Biochemist: Which surface of the target does this nanobody cover?

Structural biologist: A face made mostly of beta strands, on a polyhydroxyalkanoic acid system family protein from a Xanthomonadales bacterium. Every structure and outcome here is computed, and none is measured.

Biochemist: The target sequence is: MSSILIIHQHNCSKNEACQRAEHMLDDIANDYNLKIEHDGDGQIYFSGSGIQGEVEINHEEIHISASLGFLMLAFKPIISDKIKNKLEEIF

The nanobody starts as: EVQLVESGGGLVQAGGSLRLSCAASGSILGINSMRWYRQAPGKQRELVASIRISGSIKYVDSVKGRFTISRDNAENTLYLQMNSLKPEDTAVYYCWDPLAFLGPPGYWGQGTQVTVSS

Structure prediction before any mutation:
């Protein structure tokens, strides 16, 4: 199993960071047909299409952990770069 | 897919200690959050402790200062150290990967029974 691990700083409130991350995940879910569950307190889970993972938003950082299934391994650099670029765009 | 096996429970007198273990197949390393739940007879499962992907830890108020959640990524194992046990801690304890909420139901293991006598 191959993993993408991203830590990104933000300087907005935790609530604002959560709203922005939710919008980012909605966009990604449309692209990759993912199920998303919001667990509150900055915890978001996603799964589908050979990708699964978590987003944790705290007061200073966003942590993203995504696991890629075998069929998605070739796309790991592309997916990682898309996530990083999107985080730069919204934070 | 992750399979979870809890162990370490038993019978202990009030004030005693137990250390629960959760062995995971698949990845439980620092990339997944993990939780401990407990279920007393006739009650719903309740969250006890969680460790998040950042390493941030939360506890339910009734166990703060008495229980410690930890993980060993090299051994792929989650722990719950339970000190100063009380009869109200009596329950079956389960470990849990929150990603399983998105998958089919039935990822709950058998759990491990903790019984605290007065």
């Amino acid at each position: 199993m191959s993993s993408i691990l991203i830590i990104h700083q933000h300087n907005c409130s935790k609530n604002e960071a959560c709203q922005r991350a939710e919008h980012m995940l909605d966009d990604i879910a449309n692209d990759y047909n993912l199920k998303i569950e919001h667990d509150g307190d900055g915890q978001i889970y996603f799964s589908g299409s050979g990708i699964q993972g978590e987003v944790e938003i705290n007061h200073e950082e966003i942590h993203i952990s995504a696991s890629l299934g075998f069929l998605m391994l070739a796309f790991k650099p592309i997916i990682s770069d898309k996530i990083k670029n999107k985080l730069e765009e919204i934070f | 897919e992750v399979q979870l096996v809890e162990s370490g429970g038993g019978l202990v007198q009030a004030g005693g200690s137990l250390r629960l273990s959760c062995a995971a197949s698949g990845s439980i390393l620092g990339i997944n959050s993990m939780r401990w739940y407990r279920q007393a007879p006739g009650k719903q499962r309740e969250l006890v402790a969680s460790i998040r992907i950042s390493g941030s830890i939360k506890y339910v108020d009734s166990v703060k200062g008495r229980f410690t959640i930890s993980r060993d990524n090299a051994e792929n194992t989650l722990y719950l150290q339970m000190n100063s046990l009380k009869p109200e801690d009596t329950a079956v304890y389960y470990c849990w990967d929150p990603l399983a909420f998105l998958g089919p139901p039935g990822y709950w293991g058998q759990g491990t029974q903790v019984t605290v006598s007065s």

Numbering is sequential along each chain, without an antibody scheme. Edited residues are always the binder's, and their partners the target's. What about valine in place of Ile31, whose backbone hydrogen-bonds to Ser65, with isoleucine in place of Pro98, which rests on Tyr45?

Structural biologist: That is predicted to destabilize the complex greatly. No reliable pose emerges, and neither edit can be blamed alone.

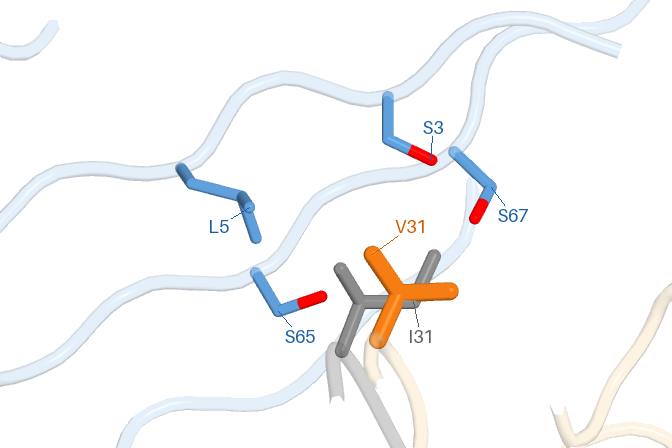
Valine (orange) in place of Ile31 (gray), with target Ser3, Leu5, Ser65 and Ser67 (blue). In every panel, a dashed line is a polar contact in that particular model; the text counts only contacts that most of the models share.

Biochemist: In CDR2, Ser54 hydrogen-bonds to Glu56 through backbone and side chain, and touches His63. Asparagine in its place?

Structural biologist: It is expected to hurt badly, leaving the binder's position uncertain. The short hydroxyl probably fits where a larger amide cannot.

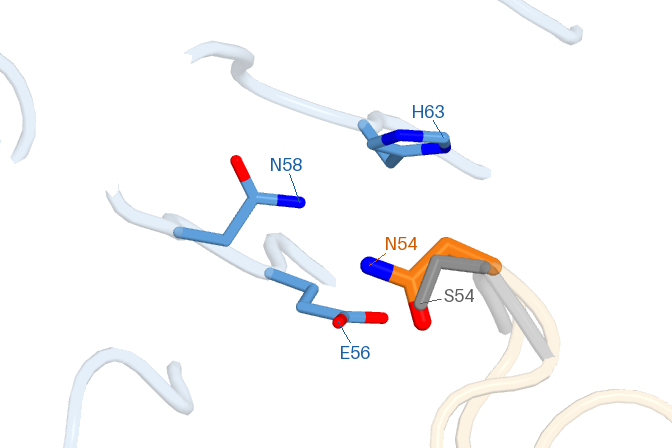
Asparagine in place of Ser54, overlaid on the earlier pose, with target Glu56, Asn58 and His63.

Biochemist: Tyrosine in place of CDR1's Arg35, which forms a salt bridge with Asp39 and a hydrogen bond with Tyr45?

Structural biologist: That is predicted to be deleterious. The pose is unreliable, plausibly because tyrosine offers Asp39 no positive charge.

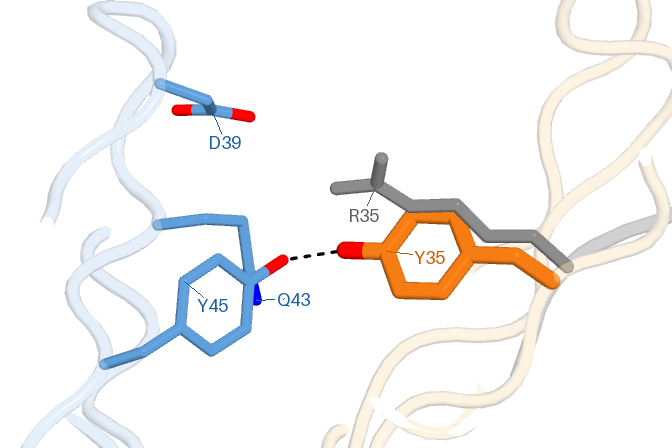
Tyrosine in place of Arg35, with target Asp39, Gln43 and Tyr45.

Biochemist: Methionine in place of that same Arg35, plus isoleucine in place of CDR3's Leu99, which lies against Tyr45, Gln52 and Gly53?

Structural biologist: The pair is expected to hurt, and gives no trustworthy pose. Methionine cannot make the salt bridge, though isoleucine's branching may also matter.

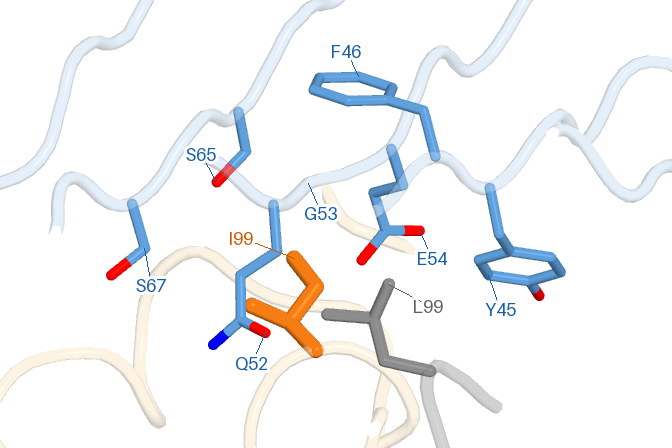
Isoleucine in place of Leu99, with target Tyr45, Gln52 and Gly53.

Biochemist: Phenylalanine in place of CDR1's Asn32, which only grazes Glu54 and Ser65?

Structural biologist: This is predicted to stabilize the complex, and becomes the best design so far. The ring covers target Gly53, Glu54, Ser65 and Ser67. Binder Phe101 gains contact with Tyr45, while binder Leu99 leaves Gly53. Glycine and small serines probably leave a shallow platform that suits a flat ring.

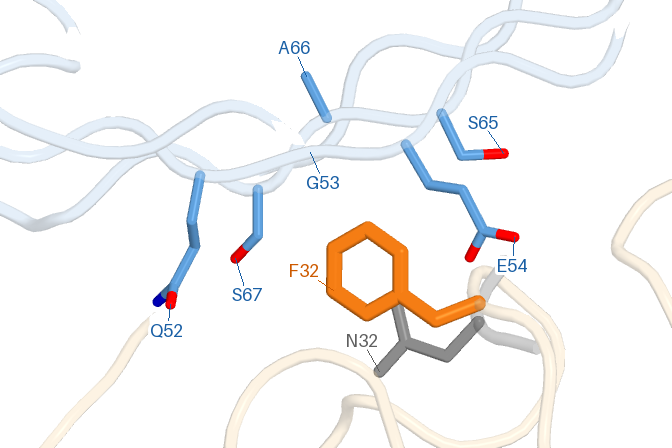
Phenylalanine in place of Asn32, with target Gly53, Glu54, Ser65 and Ser67.

Biochemist: On that design, proline in place of Ser54, the Glu56 partner, and tyrosine in place of CDR3's Phe101, which contacts Glu37 and Tyr45?

Structural biologist: They are predicted to be strongly deleterious, with no dependable pose. Proline lacks both a hydroxyl and a backbone hydrogen to donate, a likely cost, but tyrosine could contribute.

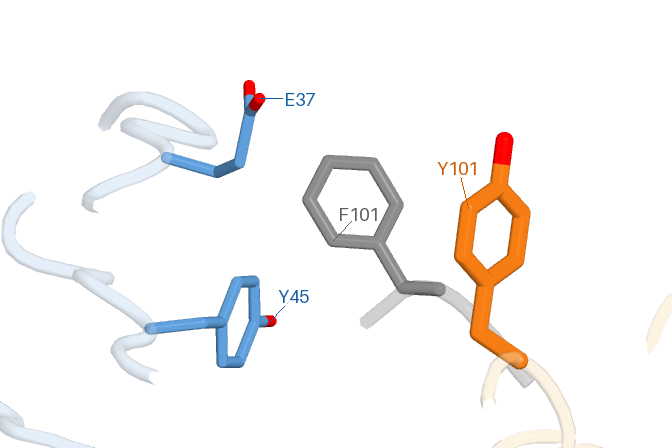
Tyrosine in place of Phe101, overlaid on the earlier pose, with target Glu37 and Tyr45.

Biochemist: With binder Phe32 present, what of tyrosine in place of Arg35, still paired with Asp39 and Tyr45?

Structural biologist: Here it is expected to hurt severely. The pose is unresolved, so the added ring apparently cannot make up for arginine.

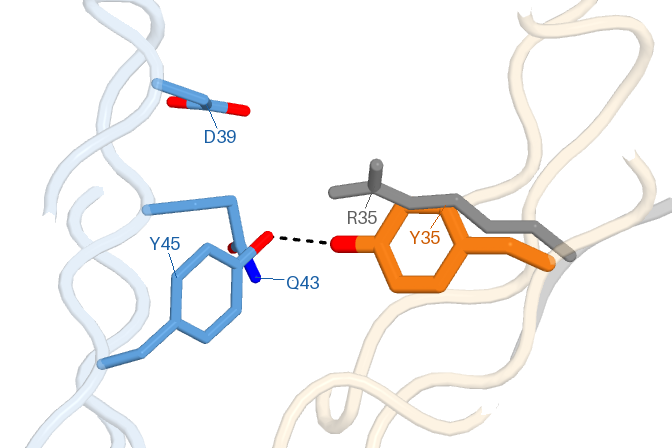
Tyrosine in place of Arg35, with target Asp39, Gln43 and Tyr45.

Biochemist: Asparagine in place of CDR1's Ser27, which brushes Met1?

Structural biologist: It is predicted to destabilize the complex. Asparagine finds no lasting partner, but losing so faint a contact hardly explains the result.

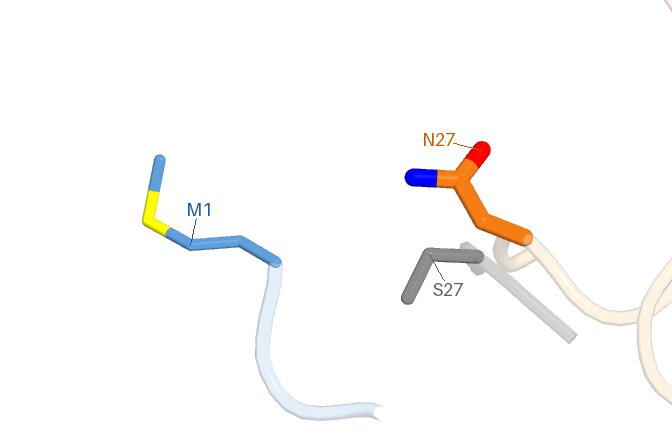
Asparagine in place of Ser27, with target Met1.

Biochemist: Threonine in place of Ser27, beside Met1, and histidine in place of Arg35, the Asp39 partner?

Structural biologist: This variant is expected to hurt. Threonine makes no steady contact, histidine only skims Tyr45, and binder Phe101 loses that tyrosine. The missing salt bridge is a likely cause.

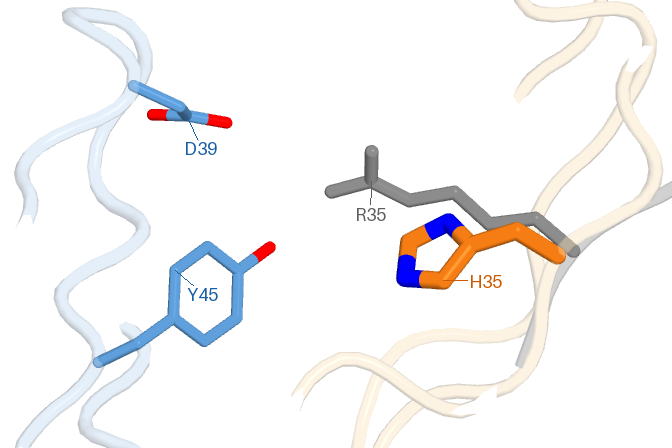
Histidine in place of Arg35, with target Asp39 and Tyr45.

Biochemist: Asparagine in place of Ser27, aspartate in place of Ile28, and serine in place of CDR3's Gly103? Only Ser27 has even a faint partner, Met1.

Structural biologist: Together they are predicted to be beneficial, and all carry forward. Asn27 brushes target Gln52, while the others make no persistent contact, so the gain is unexplained. Since asparagine alone is expected to hurt, its companions presumably matter.

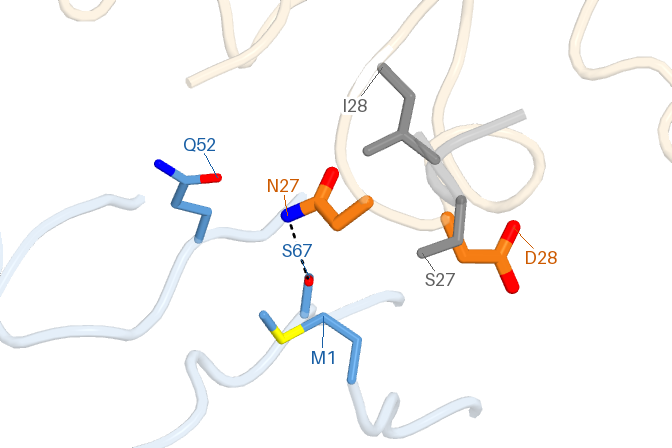
Asparagine in place of Ser27 and aspartate in place of Ile28, with target Met1, Gln52 and Ser67.

Biochemist: Arginine in place of CDR1's Leu29, which has no regular partner, and glutamate in place of CDR2's Lys58, which forms a salt bridge with Asp41?

Structural biologist: They are expected to help, and both join the best design so far. Arg29 makes a backbone hydrogen bond to target Ser67, and binder Asp28 gains a hydrogen bond to Ser3. The salt bridge goes, as does some packing by binder Ile31 and Ile53. Better CDR1 anchoring may outweigh those losses, though neither edit is isolated.

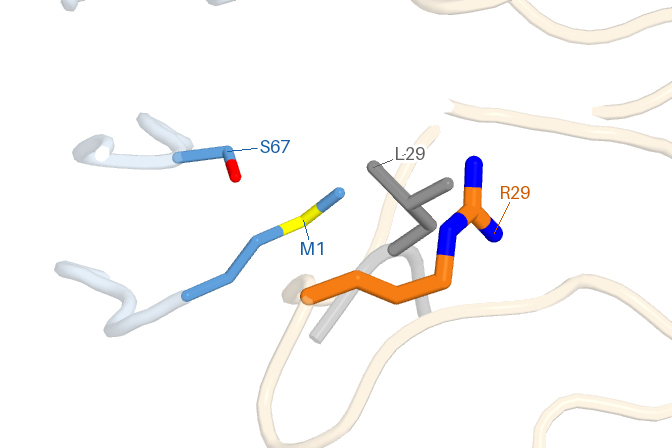
Arginine in place of Leu29, with the old binder overlaid on the new pose beside target Met1 and Ser67.

Biochemist: Serine in place of Asn27, now grazing Met1, leucine in place of Arg29, bonded to Ser67, and valine in place of Phe32, covering the Gly53 patch?

Structural biologist: That is predicted to destabilize the complex sharply, with no credible pose. Valine probably covers too little, although the two reversions may share responsibility.

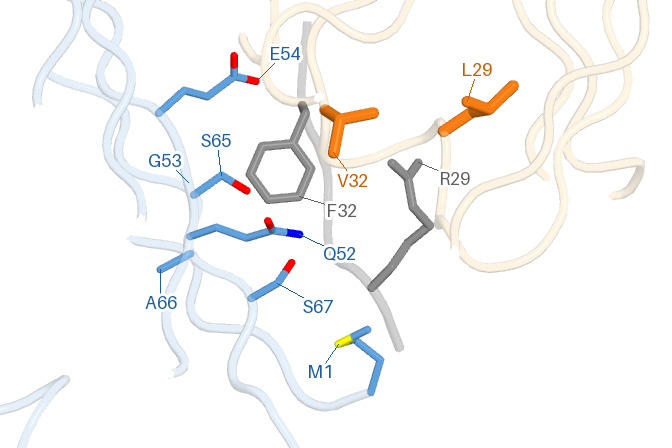
Valine in place of Phe32 and leucine in place of Arg29, with target Gly53, Glu54, Ser65 and Ser67.

Biochemist: Methionine in place of that Asn27, leucine in place of that Phe32, and serine in place of Asp28, which touches Ser2 and bonds to Ser3?

Structural biologist: These are expected to hurt greatly. Methionine has no steady partner, and leucine scarcely reaches Glu54 and Ser65. Binder Ser28 bonds to Ser67 and binder Arg29 pairs with Glu54, but the binder loses hydrogen bonds from Arg29, Ile31 and Arg52. The edits together may unseat CDR1.

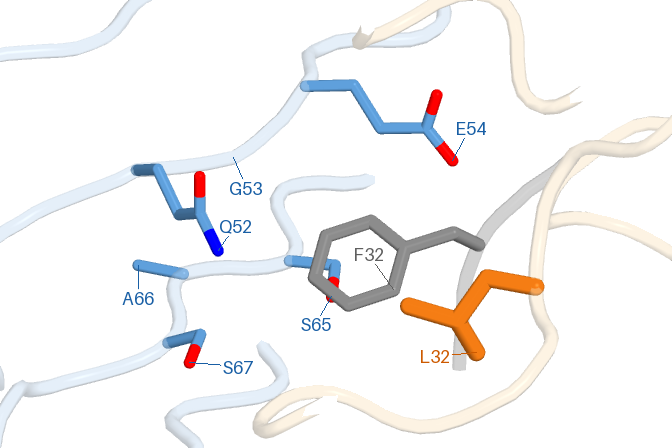
Leucine in place of Phe32, with target Gly53, Glu54, Ser65 and Ser67.

Biochemist: Glycine in place of CDR1's Ser33, whose backbone and side chain both hydrogen-bond to Glu54?

Structural biologist: It is predicted to be deleterious. Only the backbone bond survives, suggesting that the hydroxyl matters, though glycine may also loosen the loop.

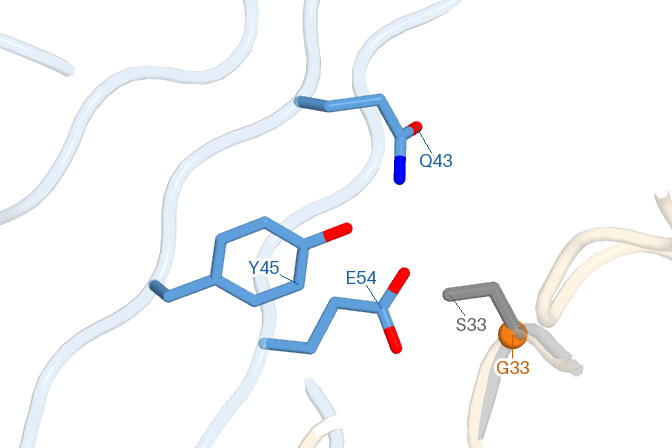
Glycine in place of Ser33, with target Gln43, Tyr45 and Glu54.

Biochemist: Serine in place of Phe32 on the Gly53 patch, aspartate in place of Arg35 opposite Asp39, and aspartate in place of CDR3's Trp96, which leans on Tyr45?

Structural biologist: The combination is predicted to be highly deleterious. Serine just reaches Glu54, neither aspartate holds a partner, and the pose shifts. Binder Ile53 gains packing, but hydrogen bonds to target Ser3, Gln43 and Ser67 disappear. Lost aromatic surface and repulsion from Asp39 are plausible causes.

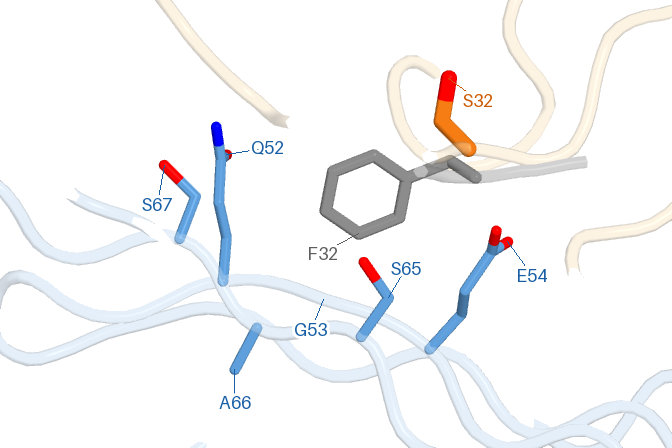
Serine in place of Phe32, with target Gly53, Glu54, Ser65 and Ser67.

Biochemist: Lysine in place of Arg52, which bonds to Asp41 and Gln43, arginine in place of Ile53, which contacts Glu54, Glu56 and His63, and glutamine in place of Leu99, against Gln52?

Structural biologist: They are expected to hurt badly, and no clear pose results. Lysine may not reproduce arginine's hydrogen bonds, and the other edits remove nonpolar packing, but their shares are unknown.

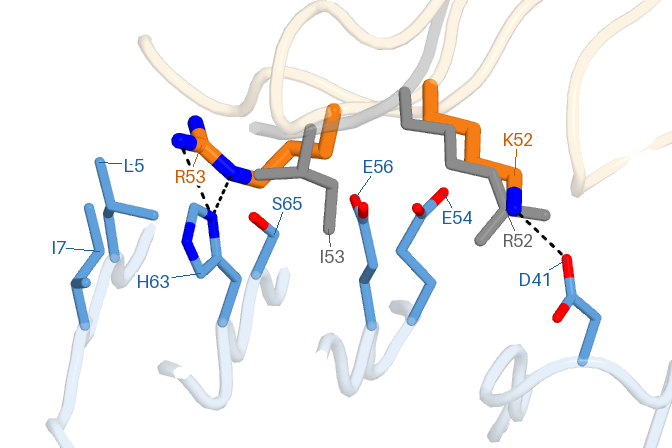
Arginine in place of Ile53 and lysine in place of Arg52, with target Asp41, Glu54, Glu56 and His63.

Biochemist: Which design is best overall?

Structural biologist: The one carrying Asn27, Asp28, Arg29, Phe32, Glu58 and Ser103. It is predicted to be far better than the start, with a confidently modelled interface: EVQLVESGGGLVQAGGSLRLSCAASGNDRGIFSMRWYRQAPGKQRELVASIRISGSIEYVDSVKGRFTISRDNAENTLYLQMNSLKPEDTAVYYCWDPLAFLSPPGYWGQGTQVTVSS

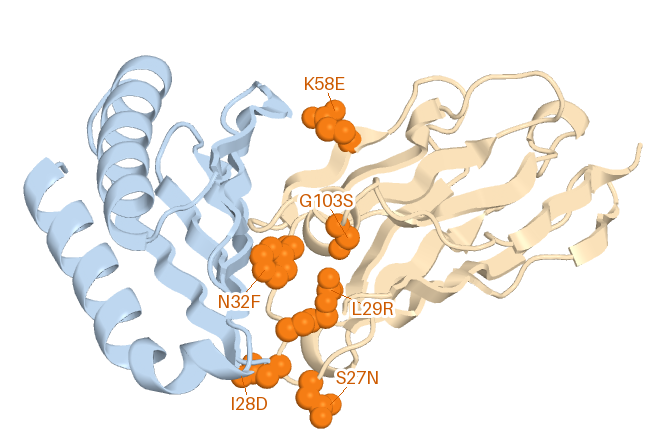
The final complex, with the target pale blue, the binder pale orange and the changed side chains as orange spheres.

Biochemist: What does this target want from a binder?

Structural biologist: The predictions favor binder arginines at 35 and 52 facing target Asp39 and Asp41, and small hydroxyls at 33 and 54 for target Glu54 and Glu56. They favor phenylalanine at 32 over the Gly53 patch, with binder Asp28, Arg29 and Ile31 bonding to target serines. Binder Trp96, Pro98 and Leu102 supply nonpolar cover for target Tyr45, though their individual worth is untested. They argue against removing the charge at 35, shrinking the ring at 32, or replacing the serines at 33 and 54.